# Interface edits in a minibinder against nucleoside 2-deoxyribosyltransferase

The target is a nucleoside 2-deoxyribosyltransferase from the DPANN group.

Target sequence: MDKLVYLAGPILGLNYKKCTDWREYAINELLKDGITGLSPMRAKEFLKKYSELVDRASKHVLNTDSGIATRDMWDVRRSGIVLFNLLDSKQVSIGTMIEYGWASAFNKPIVSVMEKKDNEKRNVHEHAIVRRLNGYRVETLEEGLTVVRALFAY

Starting binder sequence: SDAAEVIARNLPRLIAEVYEKKGDSTGEFDLEDDDGNLYEVHIRVKPPEDLDDWDGYYEVKVRVYDEDGDQVFKLIVEANKDSLDALVN

The two are predicted to dock like this:
């Protein structure tokens, strides 16, 4: 069975680099252990030319409502683990929280990367449901990747 | 294999062992990688303050030291009961 992890996290309202740098880093690190990281930004290099990623920035088929929803749902369903990088979130990401609900409904292990819940600047995604449905919560991306590695090595 | 790989593949088993001690528990373990390097693994599993709180979380703290006593790995993770129960065969 292929070792797949979906690399979830906010996209709308961010620039391309902020959406892709951490995902590319995660993909490269996970490959060292034979784990494939699935980025929702893959094959969307046409978005690189925009200074901010906004709703319907491009008419490309992968950037239509249907294209986004179909591929993202399939990626969550076919992954063995879903990693949610919620660090430094300025606003709630509706798309990311929908994927959180899918991951839970599909019975996928959820690994969430969030600041401490008692941090003075609480993460905007702090919510009873997010806390209740999370399987593993860590404070850094490196710790999140460690948990992913451990779960696939087990 | 390198230290990170040896640690990752052994952590679920070692965490489960400490978790099964119940309560706020610790464990110390020795690991050897494929090259013969030795590591000392320290694990603490701290249950939620109220064990009847179904929404409570366990804190799992892992520290690993090399032969020189230097910390080479640290993990602090909050895990729900179902996630830890899944580690127990």
């Amino acid at each position: 069975m292929d070792k797949l992890v979906y690399l979830a996290g906010p996209i709308l309202g961010l620039n391309y680099k902020k959406c892709t740098d951490w995902r590319e880093y995660a993909i490269n690190e996970l490959l060292k252990d034979g784990i494939t990281g699935l980025s929702p930004m893959r094959a969307k290099e046409f978005l690189k030319k925009y200074s901010e990623l906004v709703d319907r920035a491009s008419k490309h088929v992968l950037n239509t409502d249907s294209g986004i929803a179909t591929r993202d749902m399939w990626d969550v369903r076919r992954s063995g683990i879903v990693l949610f990088n919620l660090l430094d979130s300025k606003q709630v990401s509706i798309g990311t929280m929908i994927e959180y609900g899918w991951a839970s409904a599909f019975n996928k292990p959820i690994v969430s990367v969030m600041e401490k819940k008692d941090n003075e600047k609480r993460n905007v995604h702090e919510h009873a449901i997010v806390r209740r449905l999370n399987g593993y919560r860590v404070e850094t991306l490196e710790e999140g990747l460690t948990v992913v590695r451990a779960l696939f090595a087990y | 294999s390198d230290a990170a790989e040896v640690i990752a593949r052994n952590l679920p088993r070692l965490i489960a062992e400490v978790y099964e001690k119940k309560g706020d528990s610790t464990g110390e373990f020795d690991l050897e990688d494929d090259d013969g390097n030795l590591y000392e693994v320290h694990i603490r599993v701290k249950p939620p303050e109220d064990l009847d709180d179904w929404d409570g979380y366990y804190e799992v703290k892992v520290r690993v030291y090399d032969e020189d006593g230097d910390q080479v790995f640290k993990l602090i993770v909050e895990a729900n009961k179902d996630s830890l129960d899944a580690l127990v065969n």

All structures and changes in binding described here come from computation, and none has been measured.

## The fourth strand and the loop beyond it

The first candidate carries I76→D in the binder's fourth strand, where the backbone of I76 hydrogen-bonds to target E143. Given this edit, the model would expect improved binding, and the candidate becomes the incumbent, the design on which further edits are made. D76 keeps the backbone bond but brings a negative charge near E143, while binder E78 loses a salt bridge to target K117. These contacts do not explain the gain.

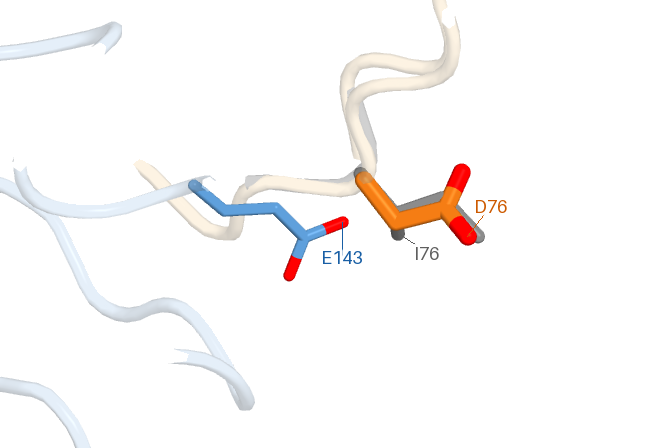
Binder I76→D beside target E143, with the old side chain gray, the new one orange and target residues blue. Only one of the repeated predictions is pictured each time, with dashes for its possible hydrogen bonds; some don't hold up in repeat predictions, and the text doesn't count them.

The edit E78→R reverses the charge of a strand residue that pairs backbone to backbone with target R137. Under this variant, interaction with the target is predicted to be disfavoured, so E78 stays. R78 preserves the pairing and forms a salt bridge with target E139. Placing a positive charge near R137 may cost more than that bridge returns.

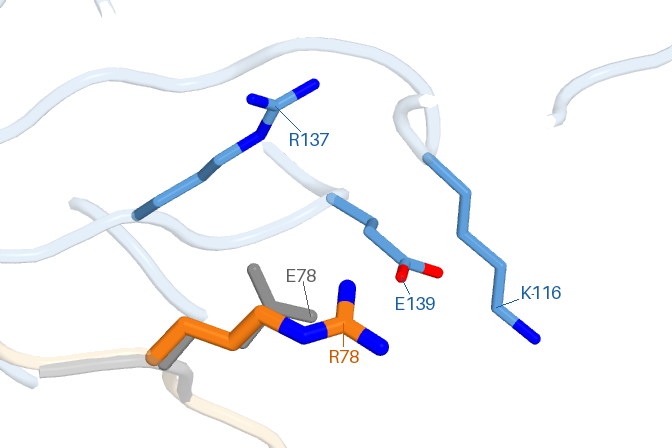
Binder E78→R with target K116, R137 and E139.

In the adjoining loop, N80→S shortens a residue that bonds to the backbone of target N134 through its side chain, and to that of target G135 through its own backbone. Predicted binding after the edit is essentially unchanged, and the incumbent stands. S80 retains only the G135 bond, which suggests that the bond to N134 contributes little.

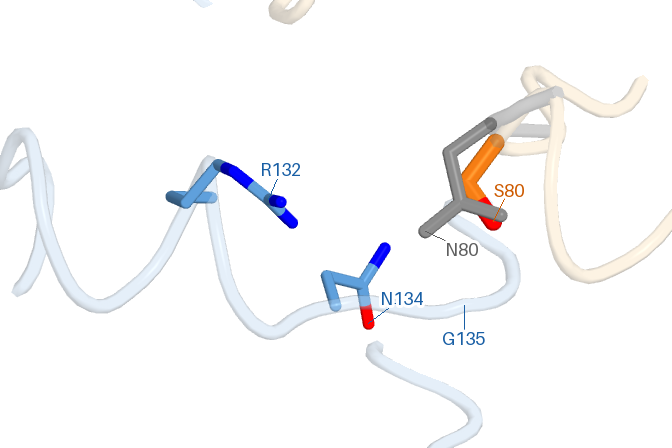
Binder N80→S near target R132, N134 and G135.

The next candidate, E78→D, shortens the acidic residue paired with the backbone of target R137. Given this edit, the model would expect roughly unaltered binding, and it is not adopted. The pairing persists, and binder N80 now rests against target G135. Side-chain length plausibly matters little for a contact made by the main chain.

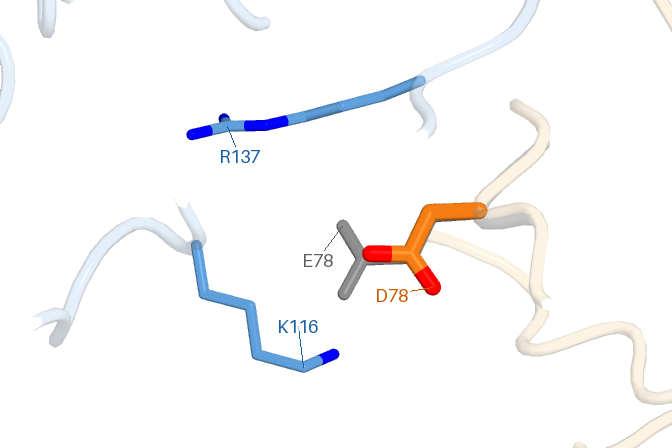
Binder E78→D with target K116 and R137.

The edit V77→F puts an aromatic ring on the strand where valine lies against target Y136 and V138. Under this variant, the modelled interaction is disfavoured, and V77 is retained. F77 touches Y136 but no longer V138, while binder L75 gains contact with target T146. The ring may be too large to sit where valine does.

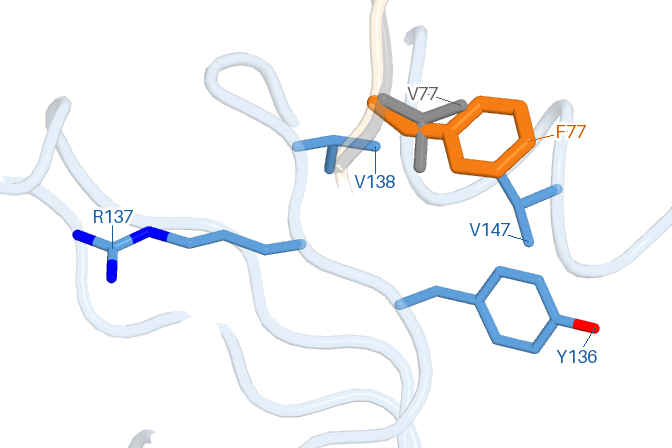
Binder V77→F among target Y136, R137, V138 and V147.

On the same face of the strand, L75→N replaces a leucine touching target E143 with a polar residue of similar size. Computed binding after the edit is sharply reduced, so leucine stays. N75 contacts target E143 and T146 and even hydrogen-bonds to the E143 backbone. One likely reason is that the new bond cannot repay the cost of taking an amide out of water and giving up a hydrophobic side chain.

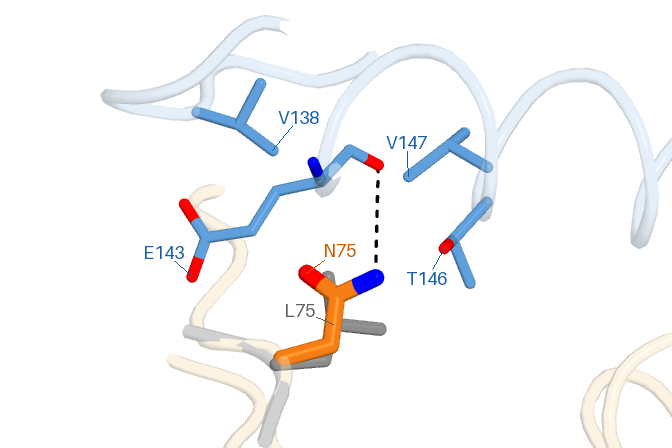
Binder L75→N with target V138, E143, T146 and V147.

## The binder's helices

In the first helix, A8→I enlarges an alanine that touches target R149. Given this edit, the model would expect greatly improved binding, and the candidate becomes the incumbent, carrying I8 along with D76. Isoleucine spans T146, R149 and A150 on a target helix. Elsewhere, binder Y57 gains a hydrogen bond to target N134, and binder L75 and N80 settle against target T146 and G135, respectively. The larger hydrophobic side chain probably fills space that alanine leaves empty.

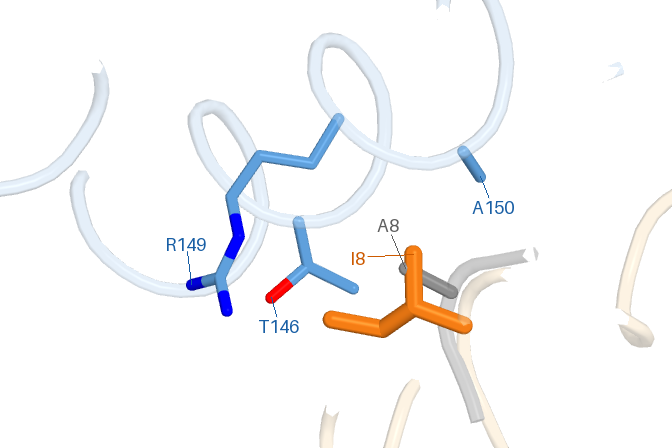
Binder A8→I against target T146, R149 and A150.

In the second helix, S83→F replaces a serine that hydrogen-bonds to the backbone of target G135 and sits against G135 and Y136. Under this variant, interaction is predicted to be strongly disfavoured, and S83 remains. F83 touches both residues and reaches target P109, but the serine's bond is gone, as is that from binder Y57 to target N134. Extra surface contact appears to be a poor substitute for a small, hydrogen-bonded hydroxyl.

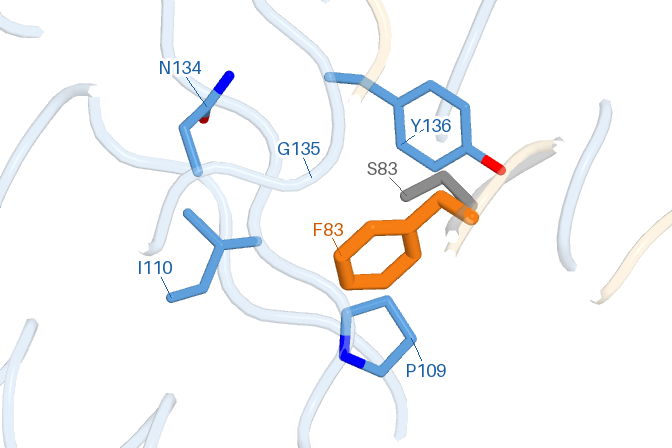
Binder S83→F with target P109, I110, N134, G135 and Y136.

## Positions facing the target's strand and adjacent helix

The edit E78→Q removes the charge from the residue whose backbone pairs with target R137. Predicted binding after the edit is about the same, and the incumbent keeps E78. Q78 holds the pairing and also leans on R137. With aspartate and glutamine both tolerated, the setback with arginine more likely reflects added positive charge or bulk than the loss of an acid.

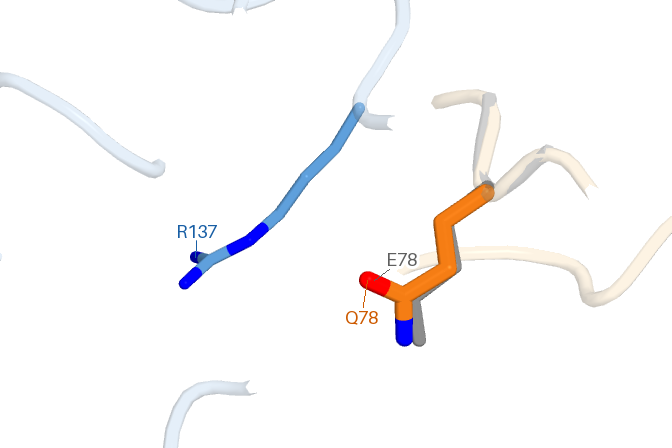
Binder E78→Q beside target R137.

The candidate L75→R introduces a long, charged side chain where leucine now contacts target E143 and T146. Given this edit, the model would expect greatly diminished binding, and it is set aside. R75 keeps those contacts, hydrogen-bonds to T146 and forms a salt bridge with target E142. Among other shifts, binder F73 leaves T146 and binder Y57 loses its bond to target N134. As with asparagine, new polar bonds seem unable to replace leucine's hydrophobic fit.

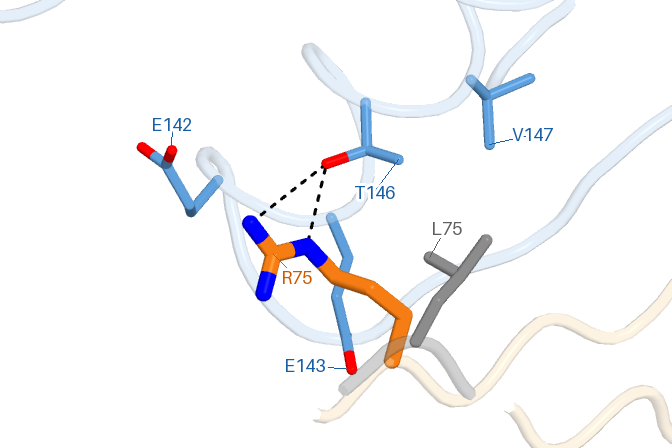
Binder L75→R with target E142, E143, T146 and V147.

The edit L75→M exchanges the same leucine, lying against target E143 and T146, for an unbranched hydrophobic residue. Under this variant, the computed interaction is disfavoured, and L75 is kept. M75 touches T146 but not E143. The penalty is smaller than for the polar replacements, suggesting that hydrophobicity matters most here and that leucine's branched shape also helps.

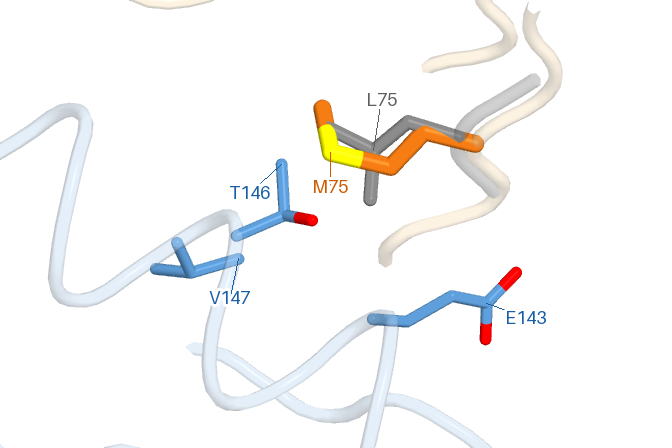
Binder L75→M near target E143, T146 and V147.

With S83→L, an aliphatic side chain replaces the serine that bonds to the backbone of target G135 and touches G135 and Y136. Modelled binding after the edit is much reduced, leaving the incumbent in place. L83 still meets both residues but lacks the hydrogen bond, and binder Y57 again loses its bond to target N134. The resemblance to phenylalanine points to the missing hydroxyl or the added bulk, rather than anything peculiar to a ring.

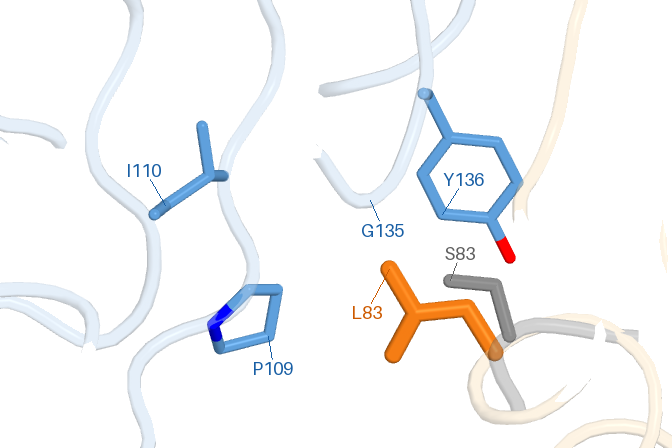
Binder S83→L with target P109, I110, G135 and Y136.

At the end of the fourth strand, A79→E puts an acid in place of an alanine resting on target Y136. Given this edit, the model would expect severely diminished binding, so A79 stays. E79 still touches Y136, but binder Y57 loses its bond to target N134, and binder N80 no longer nestles against target G135. The site may be too confined for a carboxylate, which gains no charged partner there.

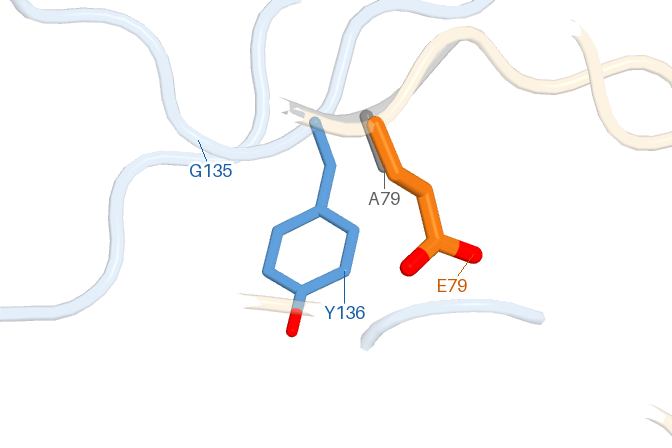
Binder A79→E beside target G135 and Y136.

The edit L75→K places a flexible, positively charged side chain where leucine meets target E143 and T146. Under this variant, interaction is predicted to be strongly disfavoured, and the incumbent is unchanged. The candidate cannot be placed reliably on the target, so its contacts are unknown. The outcome is at least consistent with a preference for a hydrophobic residue at this position.

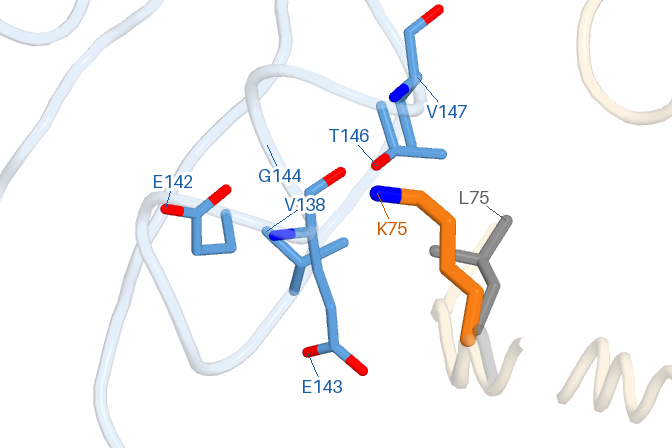
Binder L75→K laid onto the incumbent's pose, with target V138, E142, E143, G144, T146 and V147.

## Around target G135 and Y136

The loop edit N80→K replaces an asparagine that bonds to the backbone of target N134, lies against target G135 and pairs with its backbone. Predicted binding after the edit is improved, and K80 joins I8 and D76 in the incumbent. Lysine keeps the G135 pairing and hydrogen-bonds to the backbones of target R131 and R132, despite the nearby positive charge of R132.

Contacts also shift elsewhere. Binder K74 gains a salt bridge to target E143, and binder V77 and L87 reach target V147 and A150, respectively. Binder P12 and L87 lose their contacts with target Y154, and binder Y57 its bond to target N134. Since serine changes little at this position, lysine's longer reach plausibly helps, though its new bonds cannot be separated from the wider rearrangement.

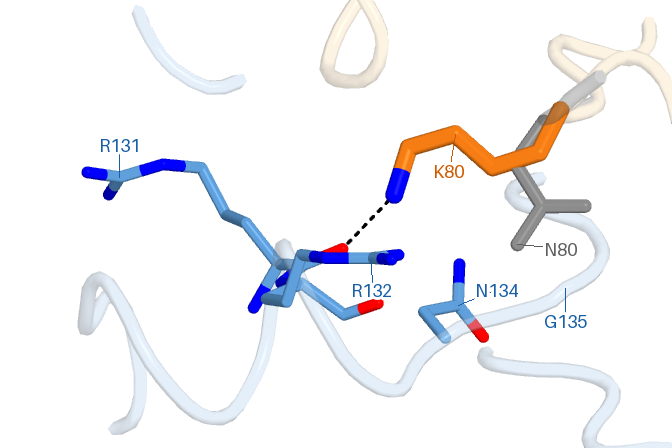
Binder N80→K with target R131, R132, N134 and G135.

The candidate S83→I alters the serine that touches target G135 and Y136, bonds to the G135 backbone and now also bonds through its own backbone to Y136. Given this edit, the model would expect greatly diminished binding, and serine is retained. I83 touches both residues but makes neither hydrogen bond, and the shifts elsewhere that accompany K80 are reversed. Like phenylalanine and leucine, isoleucine probably crowds a site suited to a small hydrogen-bond donor.

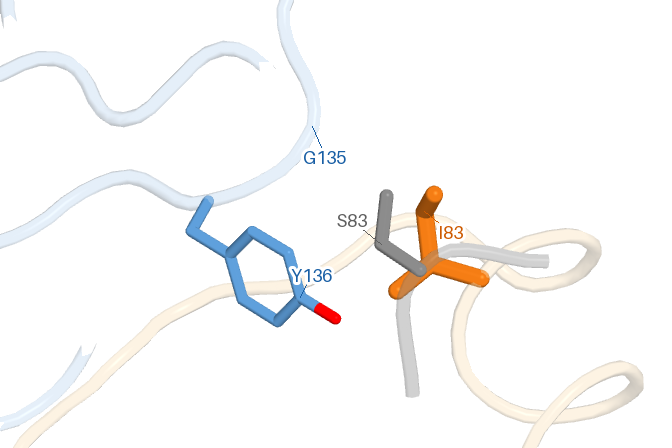
Binder S83→I beside target G135 and Y136.

The edit A79→M puts a long, uncharged side chain where alanine contacts target Y136. Under this variant, the modelled interaction is disfavoured, and A79 is kept. M79 still touches only Y136. Binder P12 and Y57 gain contacts, but binder K74 loses its salt bridge to target E143, and binder K80 its bond to the backbone of target R132. Taken with glutamate, this suggests that size is costly here and that charge adds to the cost.

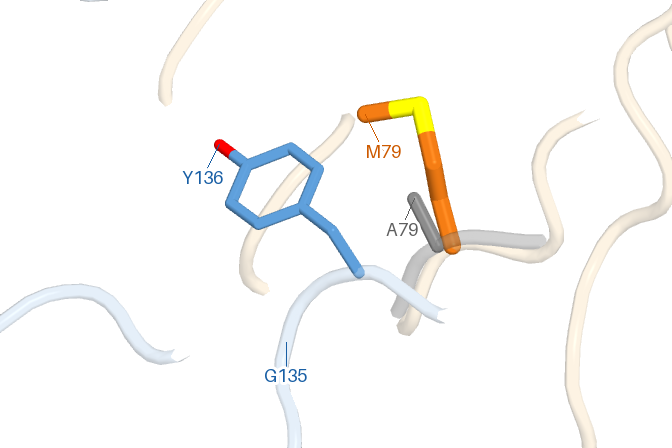
Binder A79→M with target G135 and Y136.

## The interface as a whole

The best design overall combines A8→I, I76→D and N80→K, and is predicted to bind far better than the starting binder. Its interface is modelled with confidence.

Final binder sequence: SDAAEVIIRNLPRLIAEVYEKKGDSTGEFDLEDDDGNLYEVHIRVKPPEDLDDWDGYYEVKVRVYDEDGDQVFKLDVEAKKDSLDALVN

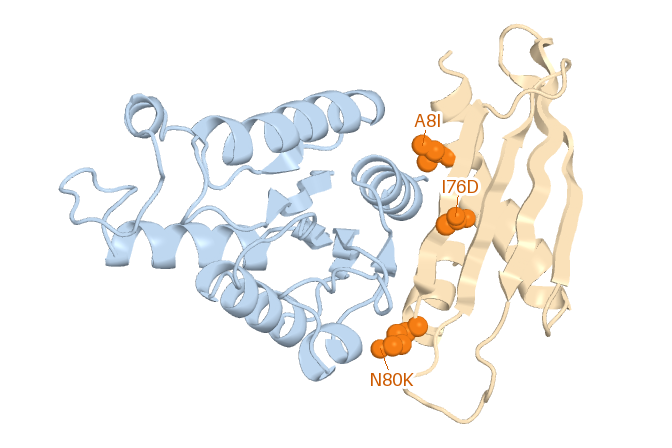
The final complex, with the target pale blue, the binder pale orange and the side chains changed by A8→I, I76→D and N80→K as orange spheres.

The predictions favour a binder that pairs its backbone with target G135 and R137 and covers the neighbouring strand and helix with well-fitted hydrophobic side chains. Isoleucine at binder position 8, spanning target T146, R149 and A150, gives the largest computed gain. Along the binder's strand, the preferred residues among those tried are leucine at 75 against target E143 and T146, valine at 77 against target Y136, V138 and V147, and a small alanine at 79 against target Y136.

The favoured polar side chains at binder positions 80 and 83 both bond to the target's backbone: a long lysine reaches R131 and R132, and a small serine reaches G135. Binder position 78 works mainly through its main chain and accepts glutamate, aspartate or glutamine. Aspartate is preferred to isoleucine at 76, for reasons the contacts leave unclear.

The predictions argue against polar or charged residues at binder position 75, and less strongly against methionine there. They also disfavour phenylalanine at 77, arginine at 78, long side chains at 79 and bulky hydrophobic ones at 83. On this target, an added salt bridge or hydrogen bond is not expected to make up for displacing a side chain that already fits.